The starting design is a 120-residue nanobody that sits across a helical face and neighbouring loops of a macro domain-containing protein from Paenibacillus.

Target: MTVRIIKKDILRASENIIAHQVNCQAVMSSGVAKQIKQLYPKVYTEYLQFCLQNKESLLGKIQLVEIGRGTNKYVANLFGQQDFGGDGKKYTNDDALRNALNELCKFAQTNHYSIALPYRIGCDRGGGDWNVVSKMINDIFKDEEVTLYKFTP

Starting nanobody: QWQLVESGGGLVQAGGSLRLSCTASGFPVSIAILGWYRQTAGNEREWVALIDSDGITYYADSVKGRFTISRDNAKNTVYLQMNSLKPEDTAVYYCTAIYSERGGPFKPYWGQGTPVTVSS

The predicted pose of the binder on its target:
């Protein structure tokens, strides 16, 4: 098994890459995204600039932001949803999230980087089905070690 | 319909100060991210400072500690106080408003720009 679950705040992860799902509307207002914005303002400003500068659809793409000079530590913004909301609708685009996770896996393999993902990525505010997303993670990272961070206050 | 009008640019000597203003109308200004970008000839626009609808501010490293962004939602205005100006701050400064309705398209709005020249 290449996927493990830890009960710990992902923002304290020791892995090289902390990944999270983002929308294409430059909003980090809830969940892990809000916490990342608060802790790493650079990640938010880079994400906003990326959204402003790109003329093509960002859906399915990734953005890596280094969060420490010379630390090989990154936040990965995974463009798995076009829009956002708190109204219970499904915003996660399964194909986009799959494409983004594949690109993340390629980057991590090339650089020999470890990966931290939030438990239930894309499934709470994003409205995705964890059975679908967890299968996606297991399939993509079958030859990699990925740690899912489950934080329960 | 919508409008962003910059003012306050001009010529100033190095070490001096300028205050830029931008008045916005025609969209829900109070929920927009407001900010300033700048552009030199032959280059892409670079961000300078942003202030979100909650008043949280973000600065490019090149201006941090010298520039201060603020907003007055009652006047639909964003300000950029520029202190300790350097010749490399010479650029056309653009006001921006970034507004995204839930379910709607991403809608950045741009002003026409106000030139700032910092002489040595």
């Amino acid at each position: 098994m290449t996927v493990r679950i830890i009960k710990k705040d992902i923002l304290r992860a020791s892995e090289n890459i902390i990944a999270h799902q983002v929308n294409c509307q430059a909003v980090m207002s809830s969940g892990v995204a809000k916490q990342i914005k608060q802790l790493y303002p650079k990640v938010y400003t880079e994400y906003l600039q990326f959204c402003l500068q790109n003329k093509e659809s960002l859906l399915g793409k990734i953005q890596l932001v280094e969060i420490g000079r010379g630390t090989n530590k990154y936040v990965a913004n995974l463009f798995g949803q076009q829009d956002f909301g708190g109204d219970g609708k499904k915003y996660t685009n399964d194909d986009a999230l799959r494409n983004a996770l594949n690109e993340l896996c390629k980057f991590a393999q090339t650089n020999h980087y470890s990966i931290a993902l939030p438990y239930r990525i894309g499934c709470d505010r994003g409205g995705g089905d964890w059975n679908v997303v967890s299968k996606m993670i297991n399939d993509i990272f079958k030859d990699e070690e990925v740690t899912l961070y489950k934080f329960t206050p | 319909q919508w409008q962003l009008v910059e003012s306050g640019g001009g010529l100033v000597q190095a070490g001096g100060s300028l205050r830029l203003s931008c008045t916005a109308s025609g969209f829900p200004v109070s929920i927009a991210i407001l900010g300033w970008y700048r552009q030199t000839a032959g280059n892409e626009r670079e961000w300078v400072a942003l202030i979100d609808s909650d008043g949280i501010t973000y600065y490019a490293d090149s201006v941090k500690g010298r520039f201060t962004i603020s907003r007055d939602n009652a006047k639909n205005t964003v300000y950029l106080q520029m202190n300790s100006l350097k010749p490399e701050d010479t650029a056309v400064y653009y006001c921006t408003a970034i507004y995204s309705e839930r379910g709607g398209p991403f809608k950045p709005y741009w002003g026409q720009g106000t030139p700032v020249t910092v002489s040595s």

Numbering runs sequentially along each chain, not by an antibody scheme. None of these binders has been made or assayed, so structures and outcomes alike are predictions.

The nanobody's framework residues Tyr37 and Trp47, with Leu50 and Tyr58 of CDR2, cover the target's helical surface from Pro41 to Leu52. Binder Asp52 forms a salt bridge with target Lys37. In CDR3, Ile98, Phe106 and Pro108 gather around target Leu52, while the loop hydrogen-bonds to target Gln25 and rests its Arg102 on target Phe84.

## Variant 1: position 102

With arginine 102 changed to lysine, we'd expect binding on par with the starting design's. The lysine only grazes target Phe84, Gly85 and Gly86, so the arginine's packing on Phe84 seems to be worth little. Arginine stays.

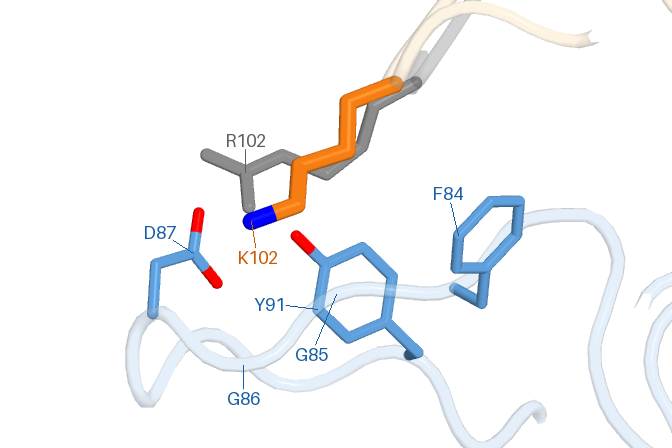
Arginine 102 (gray) to lysine (orange), with target Phe84 through Asp87 and Tyr91 in blue. Dashes in these pictures mark polar contacts in a single prediction; the text counts only contacts that most of the models share.

## Variant 2: positions 98 and 104

Predicted affinity following isoleucine 98 to asparagine and glycine 104 to glutamate turns out far lower. Ile98 lay against target Leu48 and Leu52, and the Gly104 backbone bonded to target Gln25, but the variant cannot be placed reliably. A polar amide probably suits those leucines poorly, though either substitution could be responsible. Neither is kept.

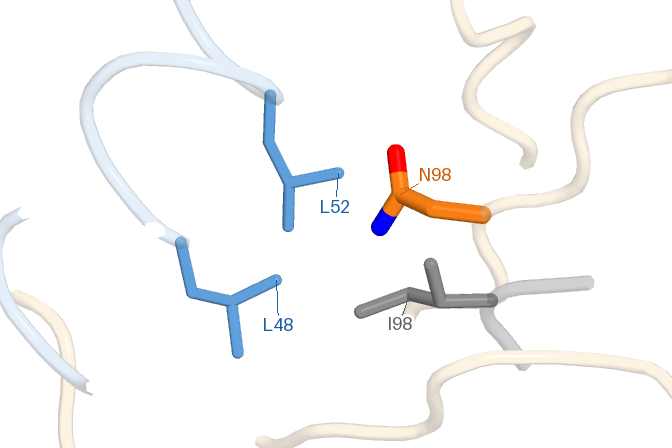
Isoleucine 98 to asparagine, with target Leu48 and Leu52.

## Variant 3: positions 33 and 104

With isoleucine 33 changed to valine and glycine 104 to serine, the modelled interaction is greatly strengthened. In CDR1, Val33 brushes target Leu48 as well as Tyr44, while Ser104 keeps the backbone bond to target Gln25. Binder Ser100 gains packing on Gln25, and binder Tyr37 loses its hydrogen bond to target Gln49. Serine may restrain the loop, but these modest shifts don't explain so large a gain, and neither substitution can claim it alone. This becomes the running best.

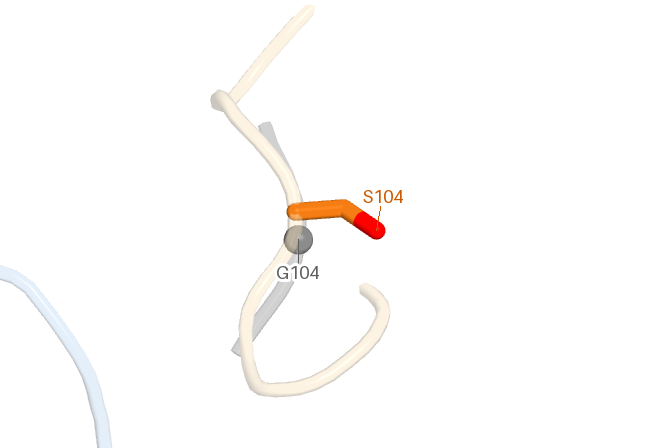
Glycine 104 to serine, with no target residue near enough to draw.

## Variant 4: positions 53 and 101

Once serine 53 to threonine and glutamate 101 to glutamine are introduced, the predicted interaction strengthens. Position 53 in CDR2 has no lasting target contact either way. Position 101 skims target Gln25 and Asp83, and now Phe84 too. Removing a negative charge near Asp83 may help, although that effect is not isolated. Both are carried forward.

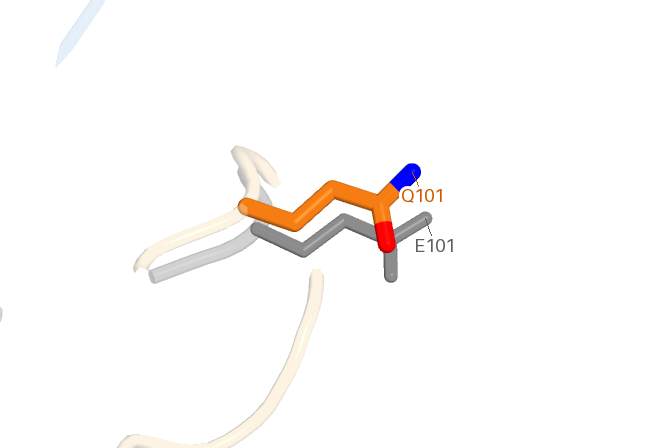
Glutamate 101 to glutamine, with no target residue near enough to draw.

## Variant 5: position 108

For the proline 108 to valine variant, we'd expect stronger binding than the running best's. Both side chains lie on target Leu52, but the contacts around them shift. Binder Phe106 gains packing on target Cys24 and a backbone hydrogen bond to Lys55, and the Gln101 backbone now bonds to target Gln25. Binder Ser100 and Arg102 lose packing on target Gln25 and Tyr91, respectively. Removing proline's constraint plausibly lets CDR3 settle better. Valine is kept.

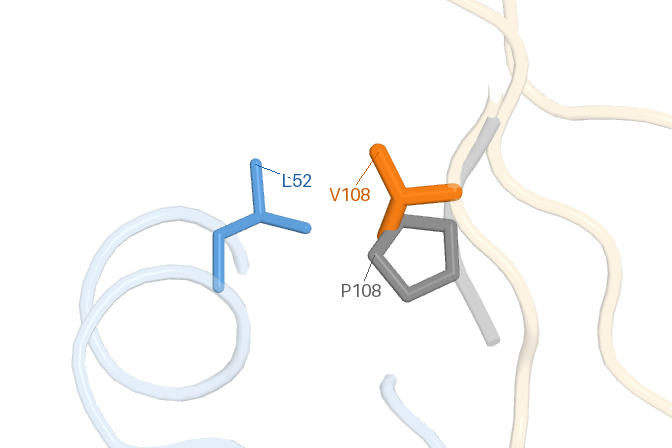
Proline 108 to valine, with target Leu52.

## Variant 6: positions 58 and 98

Computed affinity after tyrosine 58 to aspartate and isoleucine 98 to leucine comes out lower. The tyrosine spanned target Pro41, Tyr44 and Thr45, whereas aspartate touches and hydrogen-bonds to Thr45 alone. Leu98 leaves target Leu48 and Leu52 for Ala26. The lost hydrophobic cover probably outweighs gains such as binder Asp52 engaging target Tyr44. The pair is dropped.

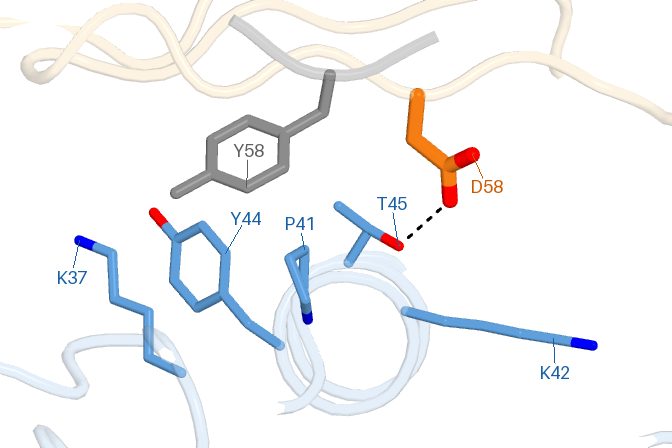
Tyrosine 58 to aspartate, with target Lys37, Pro41, Lys42, Tyr44 and Thr45.

## Variant 7: positions 101 and 106

In the variant taking glutamine 101 and phenylalanine 106 both to isoleucine, the predicted interaction is greatly weakened. Ile101 keeps its backbone bond to target Gln25. Ile106 occupies roughly the ring's site but loses target Cys24 and the backbone bonds to Gln25 and Lys55, and binder Arg102 comes off target Phe84. The aromatic ring may be what seats the loop, though the two substitutions aren't separated. Neither is kept.

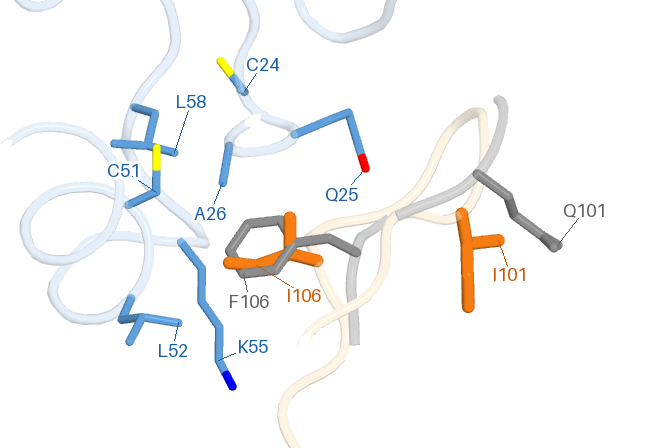
Phenylalanine 106 and glutamine 101 to isoleucine, with target Cys24, Gln25, Ala26, Cys51, Leu52, Lys55 and Leu58.

## Variant 8: position 102

Once arginine 102 to proline is introduced, the modelled interaction persists essentially unaltered. Proline still rests on target Phe84, suggesting that the positive charge is dispensable. The bond from binder Gln101 to target Gln25 goes without evident cost. The running best stands.

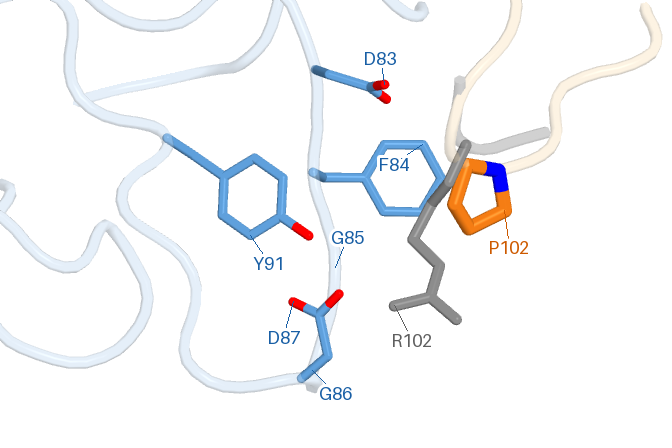
Arginine 102 to proline, with target Asp83 through Asp87 and Tyr91.

## Variant 9: position 102

For arginine 102 to serine, we'd expect binding to roughly match the running best's. Serine keeps the packing on target Phe84 and adds a hydrogen bond to its backbone, while binder Gln101 loses its bond to target Gln25. These may offset each other, and arginine remains.

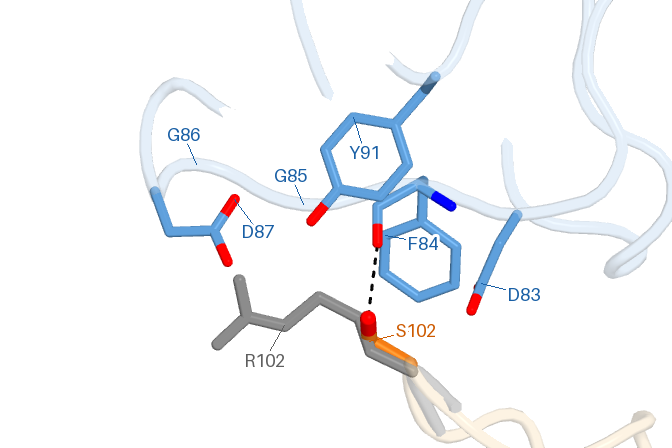
Arginine 102 to serine, with target Asp83 through Asp87 and Tyr91.

## Variant 10: positions 28 and 102

Predicted affinity following proline 28 to alanine and arginine 102 to serine is about unchanged. Position 28 in CDR1 makes no steady contact before or after, and Ser102 repeats the previous variant's exchange of hydrogen bonds. The alanine therefore looks neutral. Neither is carried forward.

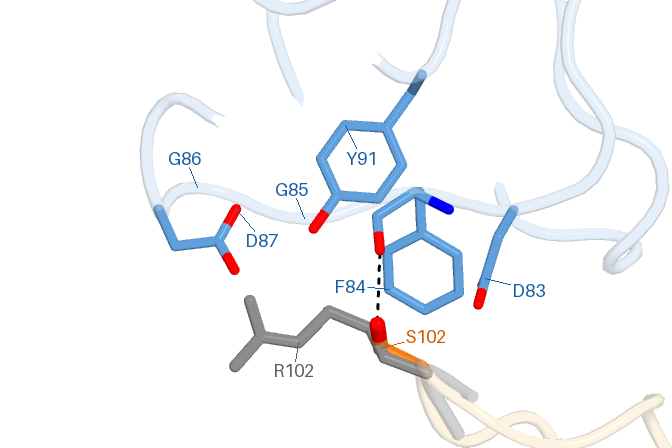
Arginine 102 to serine in the paired variant, with target Asp83 through Asp87 and Tyr91.

## Variant 11: positions 50 and 106

With leucine 50 changed to asparagine and phenylalanine 106 to aspartate, the computed interaction is severely weakened. Leu50 covered target Thr45 and Leu48, and Phe106 nestled among target Cys24, Gln25, Cys51 and Lys55. No trustworthy binding mode emerges, so new contacts can't be read. Making two hydrophobic interface residues polar likely sacrifices packing and makes burial costly. Both are discarded.

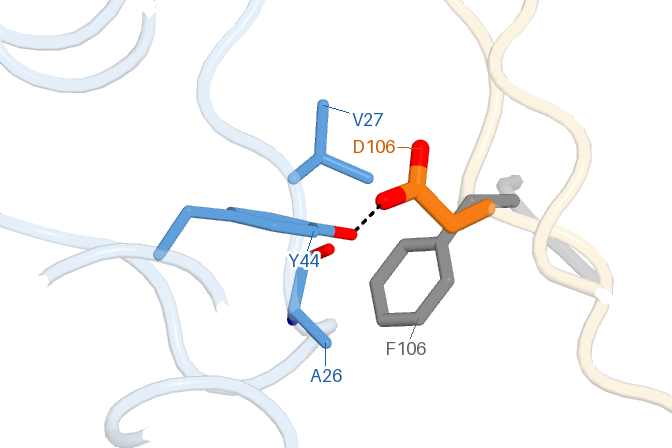
Phenylalanine 106 to aspartate, with the old binder superposed on the new pose and target Ala26, Val27 and Tyr44 drawn.

## Variant 12: position 104

Once serine 104 to lysine is introduced, the predicted interaction holds about steady. The hydrogen bond to target Gln25 comes from the binder's backbone and survives, which may be why the longer, charged side chain matters little. Serine stays.

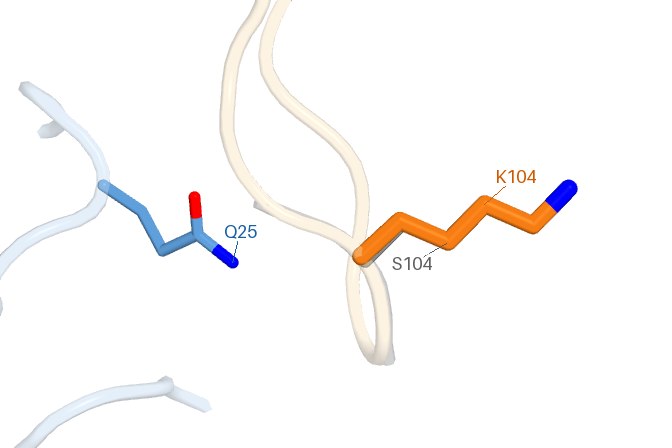
Serine 104 to lysine, with target Gln25.

## Variant 13: position 101

For glutamine 101 to serine, we'd expect binding on par with the running best's. This position also holds target Gln25 through a backbone bond, which serine apparently supplies equally well. Glutamine is retained.

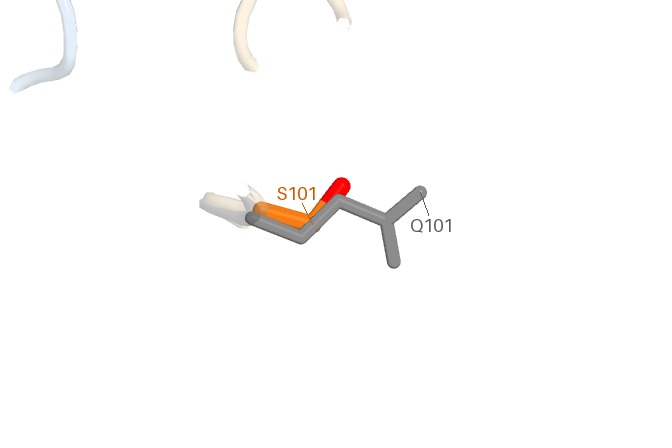
Glutamine 101 to serine, with no target residue near enough to draw.

## Variant 14: position 58

Modelled affinity following tyrosine 58 to serine turns out lower. Serine hydrogen-bonds to target Thr45 but gives up the ring's packing across Pro41, Tyr44 and Thr45. Binder Leu50 picks up target Tyr44, while binder Gln101 loses its bond to target Gln25. As the aspartate in variant 6 hinted, a small polar group seems a poor exchange for broad aromatic contact. Tyrosine stays.

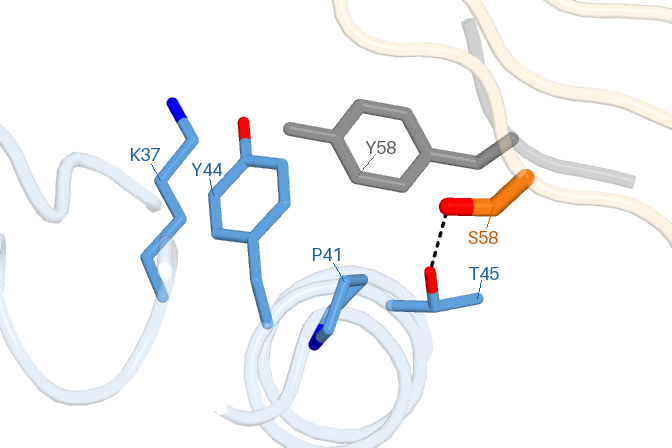
Tyrosine 58 to serine, with target Lys37, Pro41, Tyr44 and Thr45.

## Variant 15: position 52

In the aspartate 52 to tyrosine variant, the predicted interaction is much weakened. The salt bridge to target Lys37 gives way to packing on Lys37 and Tyr44, and binder Tyr58 loses its hold on target Tyr44 and Thr45. The bulky ring probably costs both the charge pairing and its neighbour's fit. Aspartate is retained.

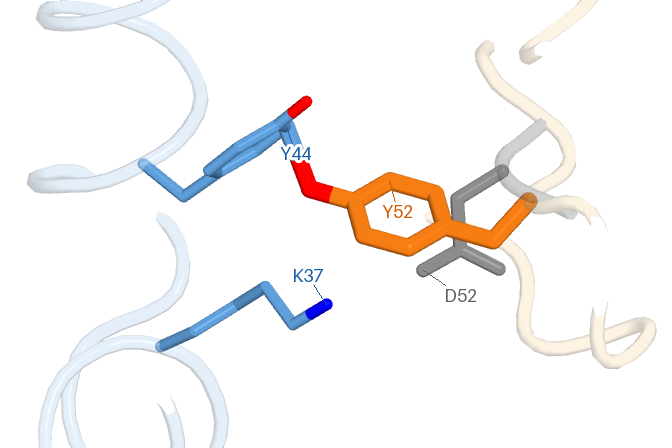
Aspartate 52 to tyrosine, with target Lys37 and Tyr44.

## Variant 16: position 103

Once glycine 103 to arginine is introduced in CDR3, the computed interaction stays much the same. The backbone bond to target Asp83 persists. The new positive charge lies near target Lys89, but any repulsion seems small. Glycine remains.

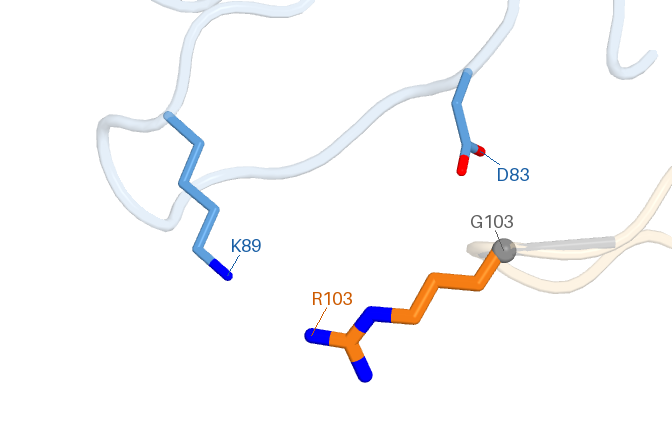
Glycine 103 to arginine, with target Asp83 and Lys89.

## Variant 17: position 102

For arginine 102 to asparagine, we'd expect binding similar to the running best's. Packing on target Phe84 is replaced by hydrogen bonds to its backbone and to target Tyr91, apparently an even trade. The substitution is not kept.

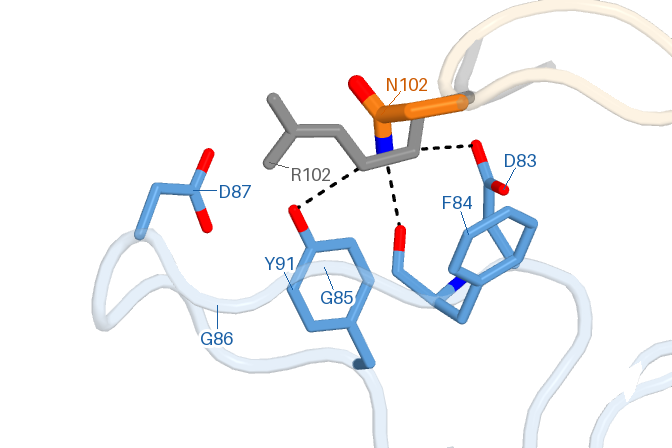
Arginine 102 to asparagine, with target Asp83 through Asp87 and Tyr91.

## The resulting design and what the target favors

The best design overall is variant 5, which differs from the start by Val33, Thr53, Gln101, Ser104 and Val108. It is predicted to bind far better than the start, through a confidently modelled interface.

Final nanobody: QWQLVESGGGLVQAGGSLRLSCTASGFPVSIAVLGWYRQTAGNEREWVALIDTDGITYYADSVKGRFTISRDNAKNTVYLQMNSLKPEDTAVYYCTAIYSQRGSPFKVYWGQGTPVTVSS

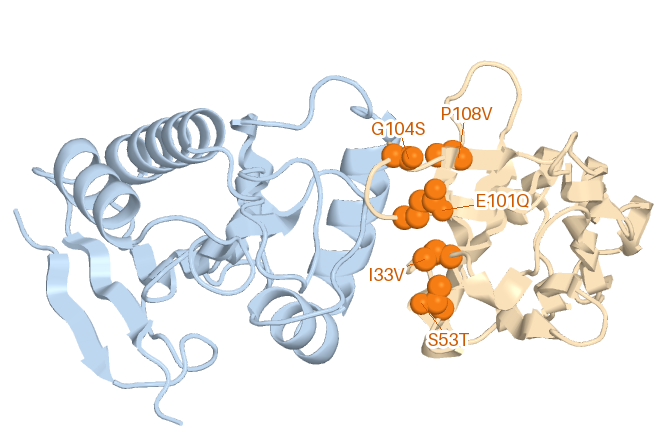
The whole final complex, with the target pale blue, the binder pale orange and side chains that differ from the start as orange spheres.

Against the target's helical face, the predictions favor a small acidic residue at binder position 52 to pair with target Lys37, and an aromatic ring at 58 to cover target Pro41, Tyr44 and Thr45. They also prefer valine to proline at 108, against target Leu52. Single substitutions support each of these. Paired substitutions suggest, less directly, keeping binder Leu50 and Ile98 over target Leu48, and binder Phe106 between target Gln25 and Cys51. Val33 with Ser104, and Thr53 with Gln101, are favored as pairs.

The tip of CDR3, positions 101 to 104, holds the target's loops largely through backbone hydrogen bonds, and it tolerates every single substitution tried there without a clear gain. The predictions advise against trading the salt bridge for bulk, shrinking the aromatic residues at 58 and 106, or putting small polar side chains on the target's hydrophobic patch.